# Nanobody variants against the PRC barrel domain of RimM

The surface covered by the nanobody spanned several strands and neighbouring loops of the PRC barrel domain of ribosome maturation factor RimM from Mycobacterium sp. It combined nonpolar side chains with acidic residues and exposed backbone.

Target sequence: PDEYYDHQLEGLLVRTVDGVDVGTVAEVLHTAAGELLSVKTPEGAEILVPFVTAIVPRVSLADGLVEIDPPEGL

Starting nanobody (VHH) sequence: QWQLVESGGGLVQAGGSLRLSCTASGFSIRNYIVGWYRQTAGNEREWVAFIFPGGGTVYADSVKGRFTISRDNAKNTVYLQMNSLKPEDTAVYYCATHSDKDRYGASWGQGTPVTVSS

Co-folded model of the target and the binder:
Amino acid sequence: PDEYYDHQLEGLLVRTVDGVDVGTVAEVLHTAAGELLSVKTPEGAEILVPFVTAIVPRVSLADGLVEIDPPEGL
Amino acid sequence: QWQLVESGGGLVQAGGSLRLSCTASGFSIRNYIVGWYRQTAGNEREWVAFIFPGGGTVYADSVKGRFTISRDNAKNTVYLQMNSLKPEDTAVYYCATHSDKDRYGASWGQGTPVTVSS
Repeated sequence: PDEYYDHQLEGLLVRTVDGVDVGTVAEVLHTAAGELLSVKTPEGAEILVPFVTAIVPRVSLADGLVEIDPPEGL
Repeated sequence: QWQLVESGGGLVQAGGSLRLSCTASGFSIRNYIVGWYRQTAGNEREWVAFIFPGGGTVYADSVKGRFTISRDNAKNTVYLQMNSLKPEDTAVYYCATHSDKDRYGASWGQGTPVTVSS
């Protein structure tokens, strides 16, 4: 499977598949249930995003970007 | 201490339905991402569905359209409604949350076994 080191993901821009900027990846959390991206918004809030294909369909290190397809009420 | 308890598993024929419950104590479930996961013998746990604090839901492709995750904040409980069950859904099902209080750990229950006979 595709694997990324934490430092490759940290600092990437997070944008929805519709082109809305959300924030940047501040940290990758490693839990027994899997990885979460800790995304810091420009307002300083934290959004936790499970790192699964259904929510994160695309990562582009070349573009510095993580695209997310967030559920309603994220 | 934070605790999650799964219930509702059992033996069911293919095509049947079950509803699993995950009741939390020690914290308010509405404030956290809660997920259902499942594990077959000899394999790693795999995610099945998540529900987010704002009420949004996401499903693994293998269960989309058949399973529904929901939450009752008054009962501090998350549900997994499993319809159109298949033998490949046979597993021990777990709920878990990804708490800020232990950023590297998840709180797990004991699991509730589900067997789907063909």

All structures and outcomes were computed, with no affinity measurements behind them. Each mutant was compared with the template, meaning the best design so far, and its swaps were carried forward only where stated. Numbering is sequential along each chain and follows no antibody scheme. Residues belong to the binder unless identified as the target's.

## Phenylalanine 50 to valine and threonine 57 to glutamate

Predicted affinity was lower with these two CDR2 swaps. Neither the starting design nor the mutant could be placed reliably on the target, so no contacts explained the difference.

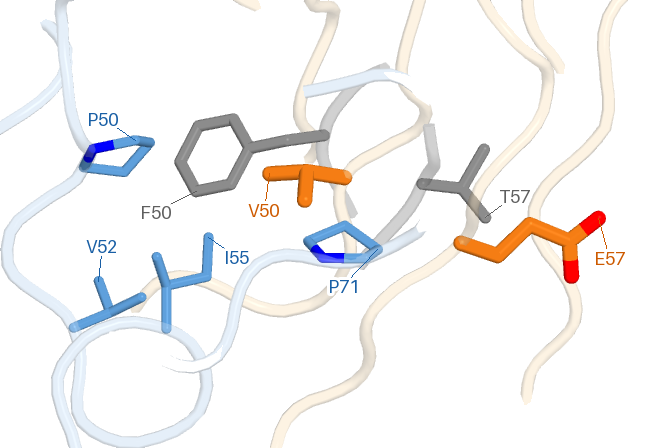
Phenylalanine 50 to valine and threonine 57 to glutamate, with old side chains gray, new ones orange, and target Pro50, Val52, Ile55 and Pro71 blue. These views use one predicted model apiece and draw its polar contacts as dashes; the description keeps to bonds found in a majority of the models.

## Isoleucine 33 to leucine and threonine 57 to methionine

This pair was expected to enhance affinity greatly, and the mutant became the template. A well-defined binding position emerged, in which Leu33 of CDR1 rested against target Pro50 and Met57 grazed target Pro71. Leucine branches farther from the backbone than isoleucine and may have fitted the proline ring better, but neither swap was tried alone.

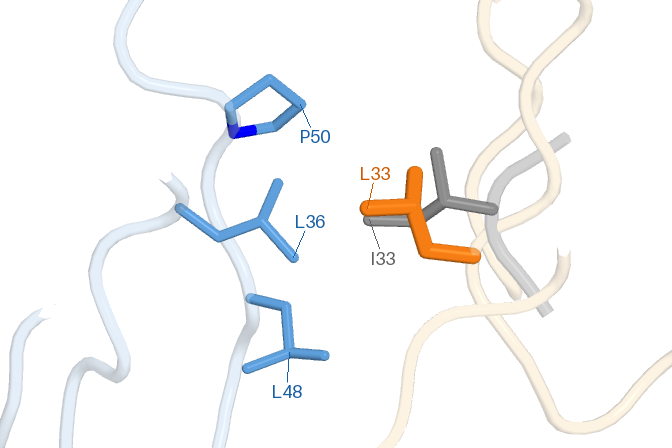
Isoleucine 33 to leucine, with target Leu36, Leu48 and Pro50.

## Histidine 98 to tyrosine

This CDR3 swap was predicted to be harmless but brought no gain, so histidine stayed. His98 lay against target Leu36; tyrosine kept that contact and also reached target Thr31. Either flat ring apparently served to cover the leucine.

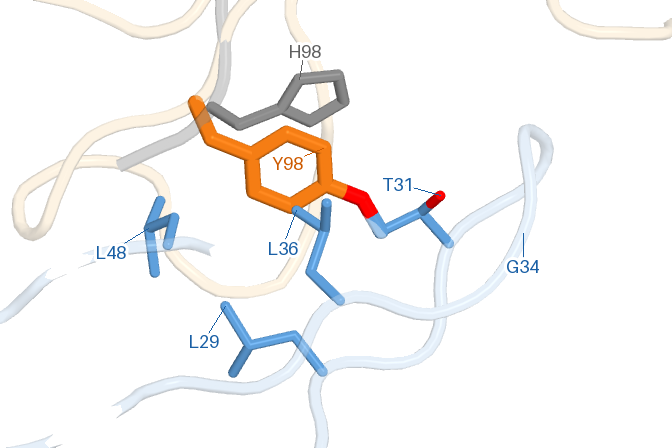
Histidine 98 to tyrosine, near target Leu29, Thr31, Leu36 and Leu48.

## Glycine 54 to asparagine

Asparagine at this CDR2 position was predicted to be severely damaging. Gly54 had formed a backbone-to-backbone hydrogen bond with target Gly73, whereas the mutant had no dependable placement. Glycine allows backbone angles that are costly for other residues, and the loop may have needed that freedom.

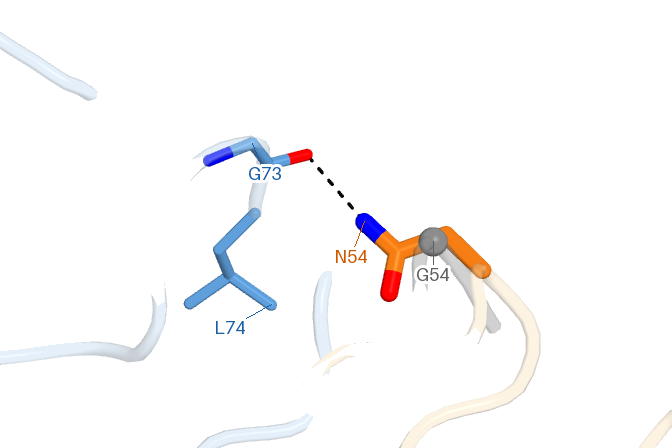
Glycine 54 to asparagine, beside target Gly73 and Leu74.

## Glycine 54 to arginine

Arginine at the same position was expected to reduce affinity. It lay against target Gly73, but the backbone hydrogen bonds to that residue from position 54 and from Gly55 disappeared. Because the larger arginine cost less than asparagine, disturbed loop geometry seemed a likelier explanation than bulk alone.

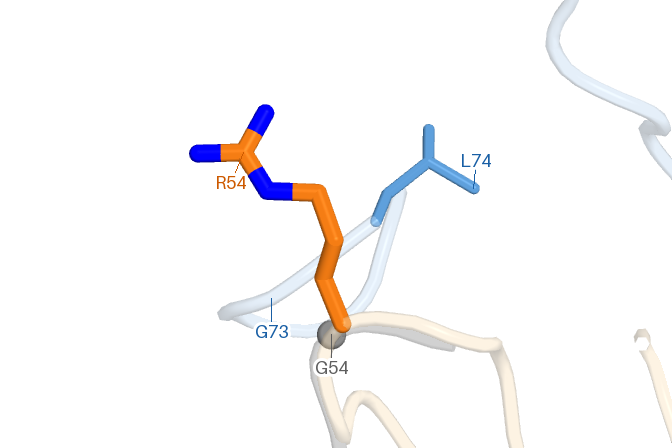
Glycine 54 to arginine, beside target Gly73 and Leu74.

## Leucine 33 to methionine

The methionine mutant had lower predicted affinity. Like leucine, Met33 contacted target Pro50, yet Gly55 and Gly56 lost their backbone hydrogen bonds to target Gly73. The longer, more flexible side chain may have shifted how the neighbouring CDR2 sat on the target.

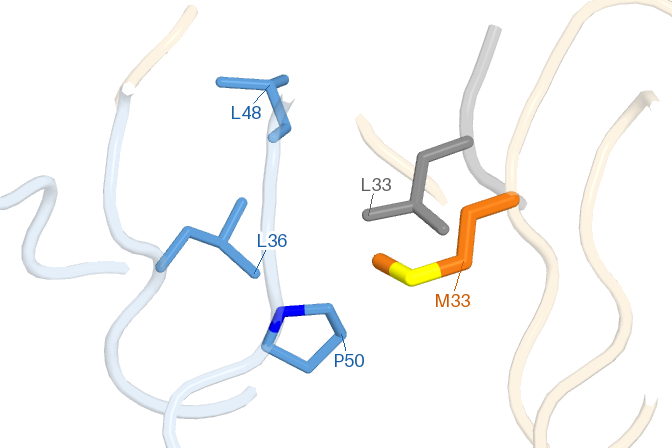
Leucine 33 to methionine, with target Leu36, Leu48 and Pro50.

## Phenylalanine 50 to glutamate and glycine 56 to arginine

Together these swaps were predicted to be very harmful. In the template, Phe50 covered target Pro50, and Gly56 bonded backbone to backbone with target Glu72 and Gly73; the mutant gave no reliable complex. A charge against a nonpolar ring or a long side chain in a close backbone pairing could each have been responsible.

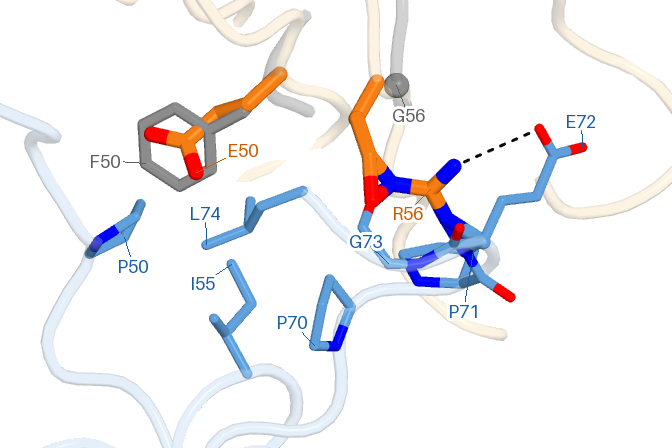
Phenylalanine 50 to glutamate and glycine 56 to arginine, with target Pro50, Ile55, Glu72 and Gly73.

## Lysine 101 to tyrosine

This CDR3 swap was predicted to be tolerated, with essentially no change, and was not retained. Neither lysine nor tyrosine touched the target consistently, which probably explained the indifference. Elsewhere, Val58 gained contact with target Pro71 without evident benefit.

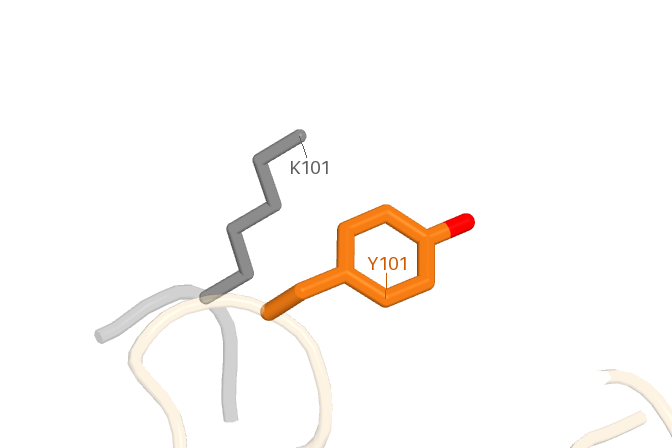
Lysine 101 to tyrosine, with no target residue close enough to be drawn.

## Glycine 54 to aspartate and arginine 103 to valine

Predicted affinity was much lower for this mutant, and its position on the target was uncertain. Gly54 had bonded to the backbone of target Gly73, while Arg103 of CDR3 had formed a salt bridge with target Glu27 and leaned on target Leu29. Valine cannot form a salt bridge, but the earlier single swaps suggested that replacing Gly54 could have been enough.

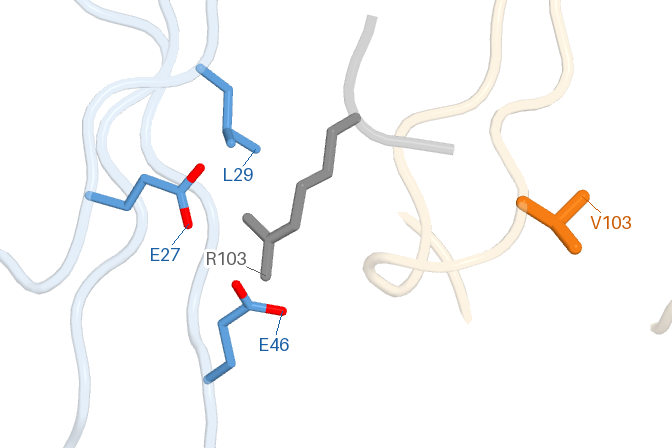
Arginine 103 to valine, laid onto the template's pose, with target Glu27, Leu29 and Glu46.

## Phenylalanine 52 to tryptophan

Tryptophan at this CDR2 position was predicted to be advantageous and was carried forward. Phe52 had nestled among target Pro50, Ile55, Pro71 and Leu74. Trp52 kept those contacts and added a hydrogen bond to the backbone of target Leu48, while His98 gained contact with target Thr31.

Unlike phenylalanine, tryptophan has a ring NH that can donate a hydrogen bond. It probably suited this site by covering the nonpolar patch while also satisfying a backbone carbonyl at its edge.

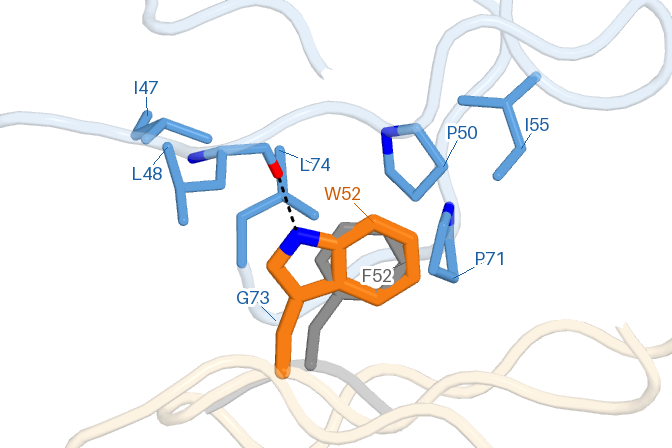
Phenylalanine 52 to tryptophan, among target Leu48, Pro50, Ile55, Pro71 and Leu74.

## Valine 58 to threonine

This CDR2 swap was expected to reduce affinity. Both residues touched target Ile55, but threonine replaces a methyl group with a hydroxyl, plausibly a poorer partner for a hydrocarbon side chain. In CDR3, Tyr104 also lost its hydrogen bond to target Glu27 and its contact with target Leu29.

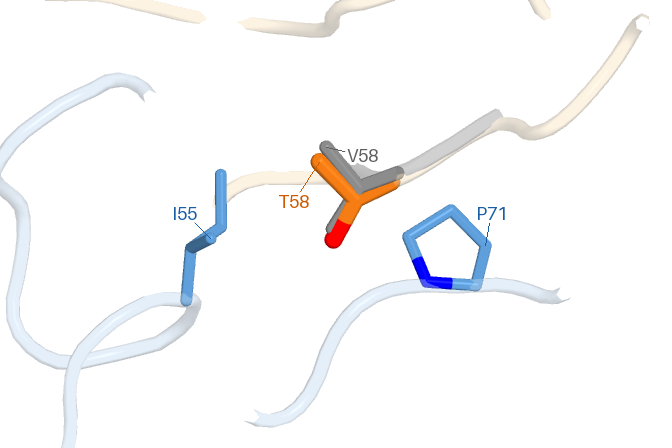
Valine 58 to threonine, near target Ile55 and Pro71.

## Tryptophan 52 to leucine and arginine 103 to serine

The combination was predicted to be highly damaging, and no trustworthy complex was obtained. Leucine offered less surface than Trp52 and no side-chain donor for the backbone of target Leu48. Serine could not replace the salt bridges that Arg103 made in this template with target Glu27 and Glu46. Either loss, or both, may have mattered.

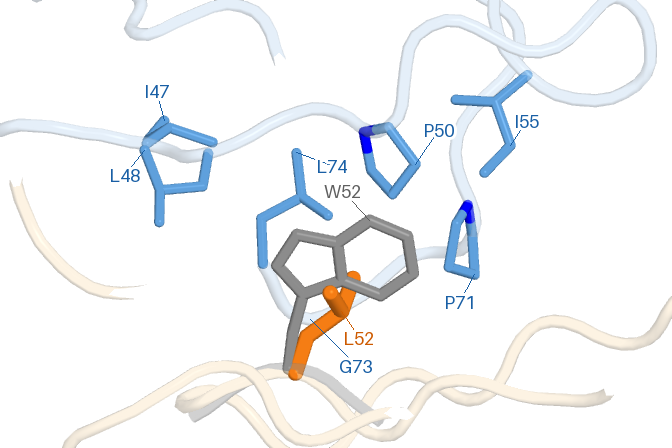
Tryptophan 52 to leucine, laid onto the template's pose, with target Leu48, Pro50, Ile55, Pro71 and Leu74.

## Phenylalanine 50 to asparagine

With this single swap, predicted affinity was far lower. Phe50 had covered target Pro50 and Ile55, whereas the mutant could not be positioned with confidence. A small polar amide was probably a poor substitute for an aromatic ring on this hydrophobic surface.

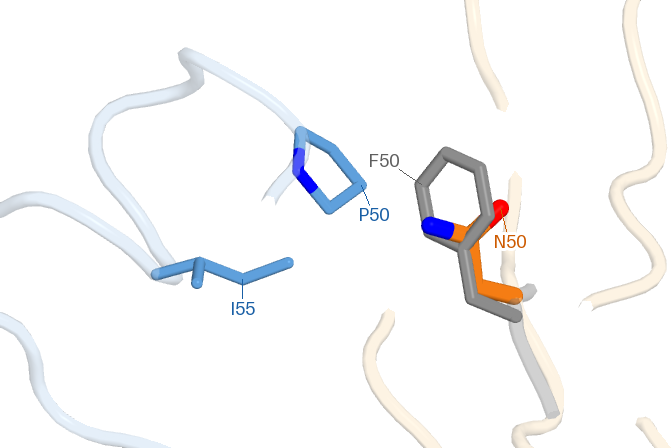
Phenylalanine 50 to asparagine, with target Pro50 and Ile55.

## Aspartate 100 to histidine and tyrosine 104 to aspartate

These CDR3 swaps were predicted to be helpful, and both entered the template. Asp100 had held a negative charge close to target Glu46, and His100 instead rested against that residue. Tyr104 had hydrogen-bonded to target Glu27 and contacted target Leu29, whereas Asp104 only brushed target His30 and Thr31.

Elsewhere in the loop, Ala106 replaced His98 against target Thr31, and Arg103 lost its salt bridge to target Glu27 and its contact with target Leu29. Relief of charge repulsion may have outweighed these losses, although the effects of the two swaps were not separated.

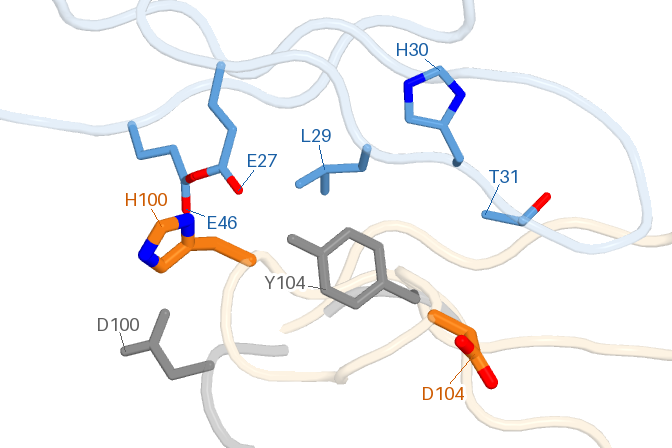
Aspartate 100 to histidine and tyrosine 104 to aspartate, with target Glu27, Leu29, His30, Thr31 and Glu46.

## Glycine 56 to alanine and histidine 100 to phenylalanine

This pair was expected to reduce affinity sharply. Ala56 kept the backbone hydrogen bond to target Gly73 and added packing against target Pro71, Gly73 and Leu74. Phe100 still touched target Glu46 and also reached target Leu29 and Ser38. The broader contacts did not explain the result or show which swap was responsible.

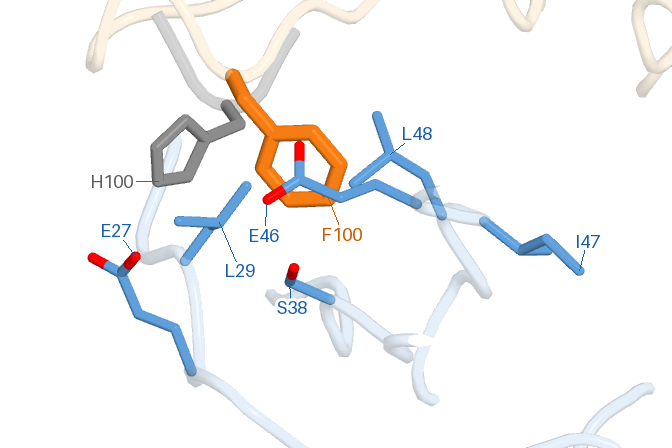
Histidine 100 to phenylalanine, near target Leu29, Ser38 and Glu46.

## Glycine 54 to aspartate and histidine 100 to tyrosine

The mutant carrying both swaps had much lower predicted affinity and no well-defined placement. In the template, Gly54 only skimmed target Gly73 and Leu74, and His100 lay against target Glu46. The result was consistent with a structural role for Gly54, though a cost from the larger ring at position 100 was also possible.

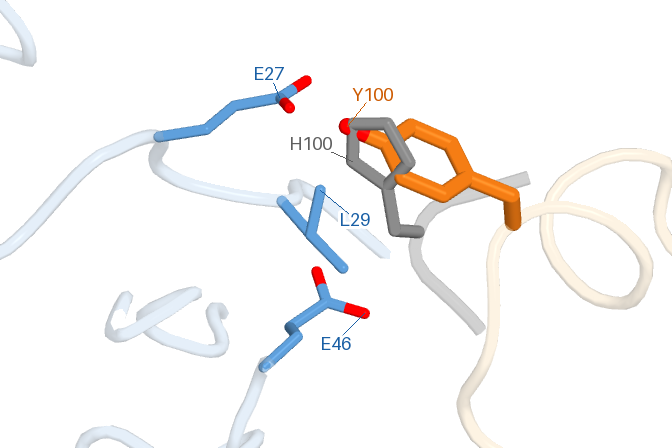
Histidine 100 to tyrosine, laid onto the template's pose, with target Glu27, Leu29 and Glu46.

## Serine 99 to phenylalanine

Phenylalanine at this CDR3 position was predicted to be harmful. Like serine, it made only glancing contact with target Leu29 and Leu48, and Ala106 lost contact with target Thr31. The added bulk may have displaced the loop without finding useful packing of its own.

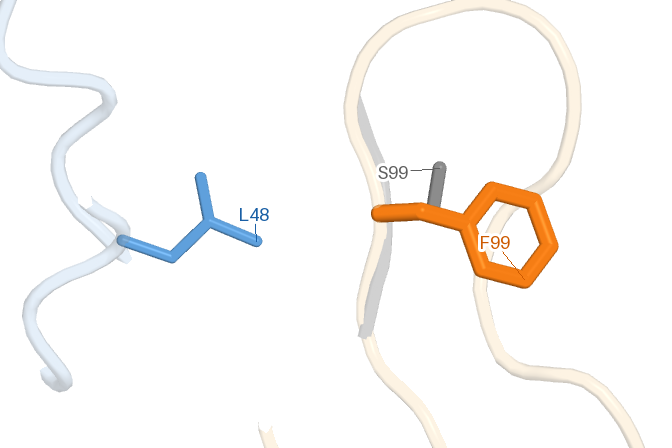
Serine 99 to phenylalanine, beside target Leu48.

## Glycine 54 to histidine and serine 99 to valine

These swaps were predicted to be strongly damaging. Gly54 had lightly touched target Gly73 and Leu74, as Ser99 had target Leu29 and Leu48, and the mutant could not be placed reliably. Both small residues may have mattered more for loop shape than for direct contact, but their shares of the loss were unknown.

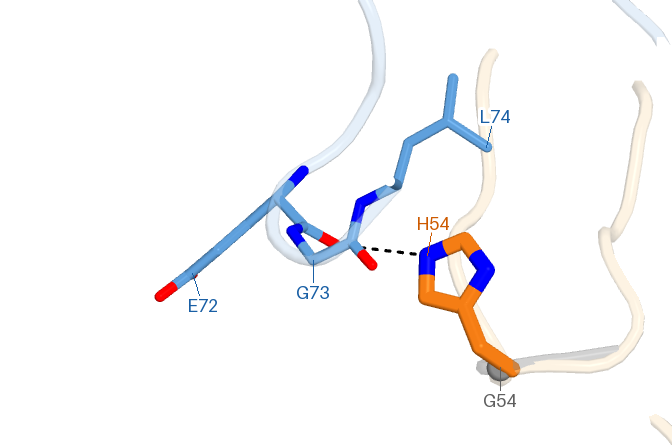
Glycine 54 to histidine, with target Glu72, Gly73 and Leu74.

## Histidine 98 to valine

Valine here was expected to reduce affinity greatly. It still touched target Leu36, but Ala106 lost contact with target Thr31, while framework Trp108 gained contact with target Ala32. These modest shifts hardly explained so large an effect. Since tyrosine had been tolerated in an earlier template, the position may have required a flat ring rather than a short, branched side chain.

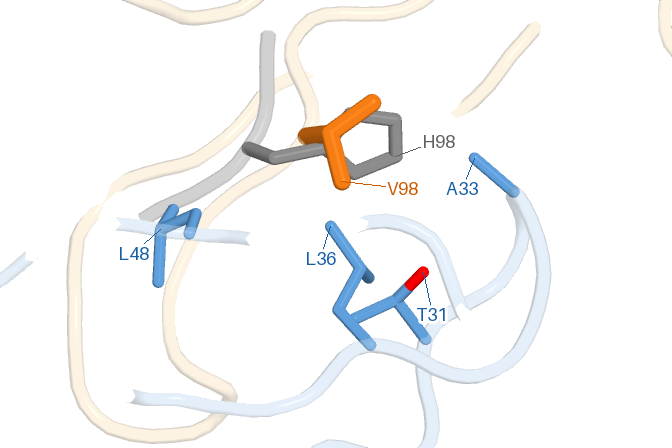
Histidine 98 to valine, near target Thr31, Ala33, Leu36 and Leu48.

## The resulting design

The best design carried five swaps: isoleucine 33 to leucine, phenylalanine 52 to tryptophan, threonine 57 to methionine, aspartate 100 to histidine and tyrosine 104 to aspartate. Its predicted affinity was far higher than that of the start, and its interface was modelled with confidence.

Its sequence: QWQLVESGGGLVQAGGSLRLSCTASGFSIRNYLVGWYRQTAGNEREWVAFIWPGGGMVYADSVKGRFTISRDNAKNTVYLQMNSLKPEDTAVYYCATHSHKDRDGASWGQGTPVTVSS

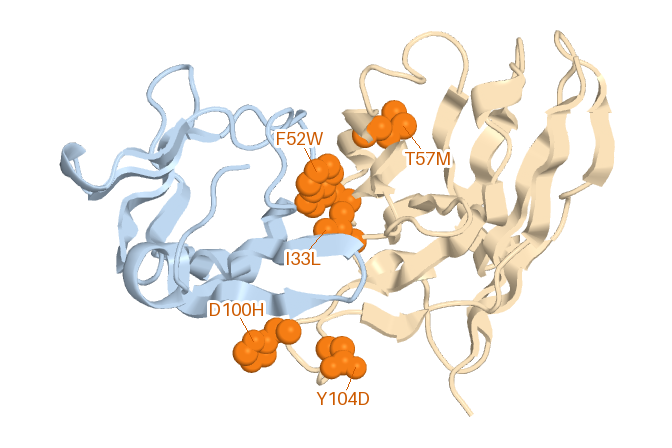
The whole final complex, with the target pale blue, the binder pale orange and the side chains that differ from the start as orange spheres.

## What the target favored in a binder

The predictions favored a hydrophobic centre over target Pro50 and Ile55, built from Leu33, Phe50, Trp52 and Val58, with the tryptophan also bonding to the backbone of target Leu48. Beside it, they favored a run of glycines at positions 54 to 56, where Gly55 and Gly56 paired with the backbone of target Gly73.

In CDR3, the preferred pattern was a ring at position 98 against target Leu36, a small residue at 99 and histidine at 100 beside target Glu46, the last introduced only together with Asp104. Ala106 met target Thr31. Framework Tyr37, Arg45 and Trp108 surrounded target Ala33, and Trp47 covered target Val52 and Ala54, although neither these residues nor Ala106 were varied.

The predictions argued against polar residues at positions 50 and 58, methionine at 33, valine at 98, bulk at 99 and every replacement tried for Gly54. A negative charge next to target Glu46 was probably unfavorable too. Extra contacts alone did not ensure higher predicted affinity; the favored designs matched the target's nonpolar patch while preserving the backbone pairing beside it.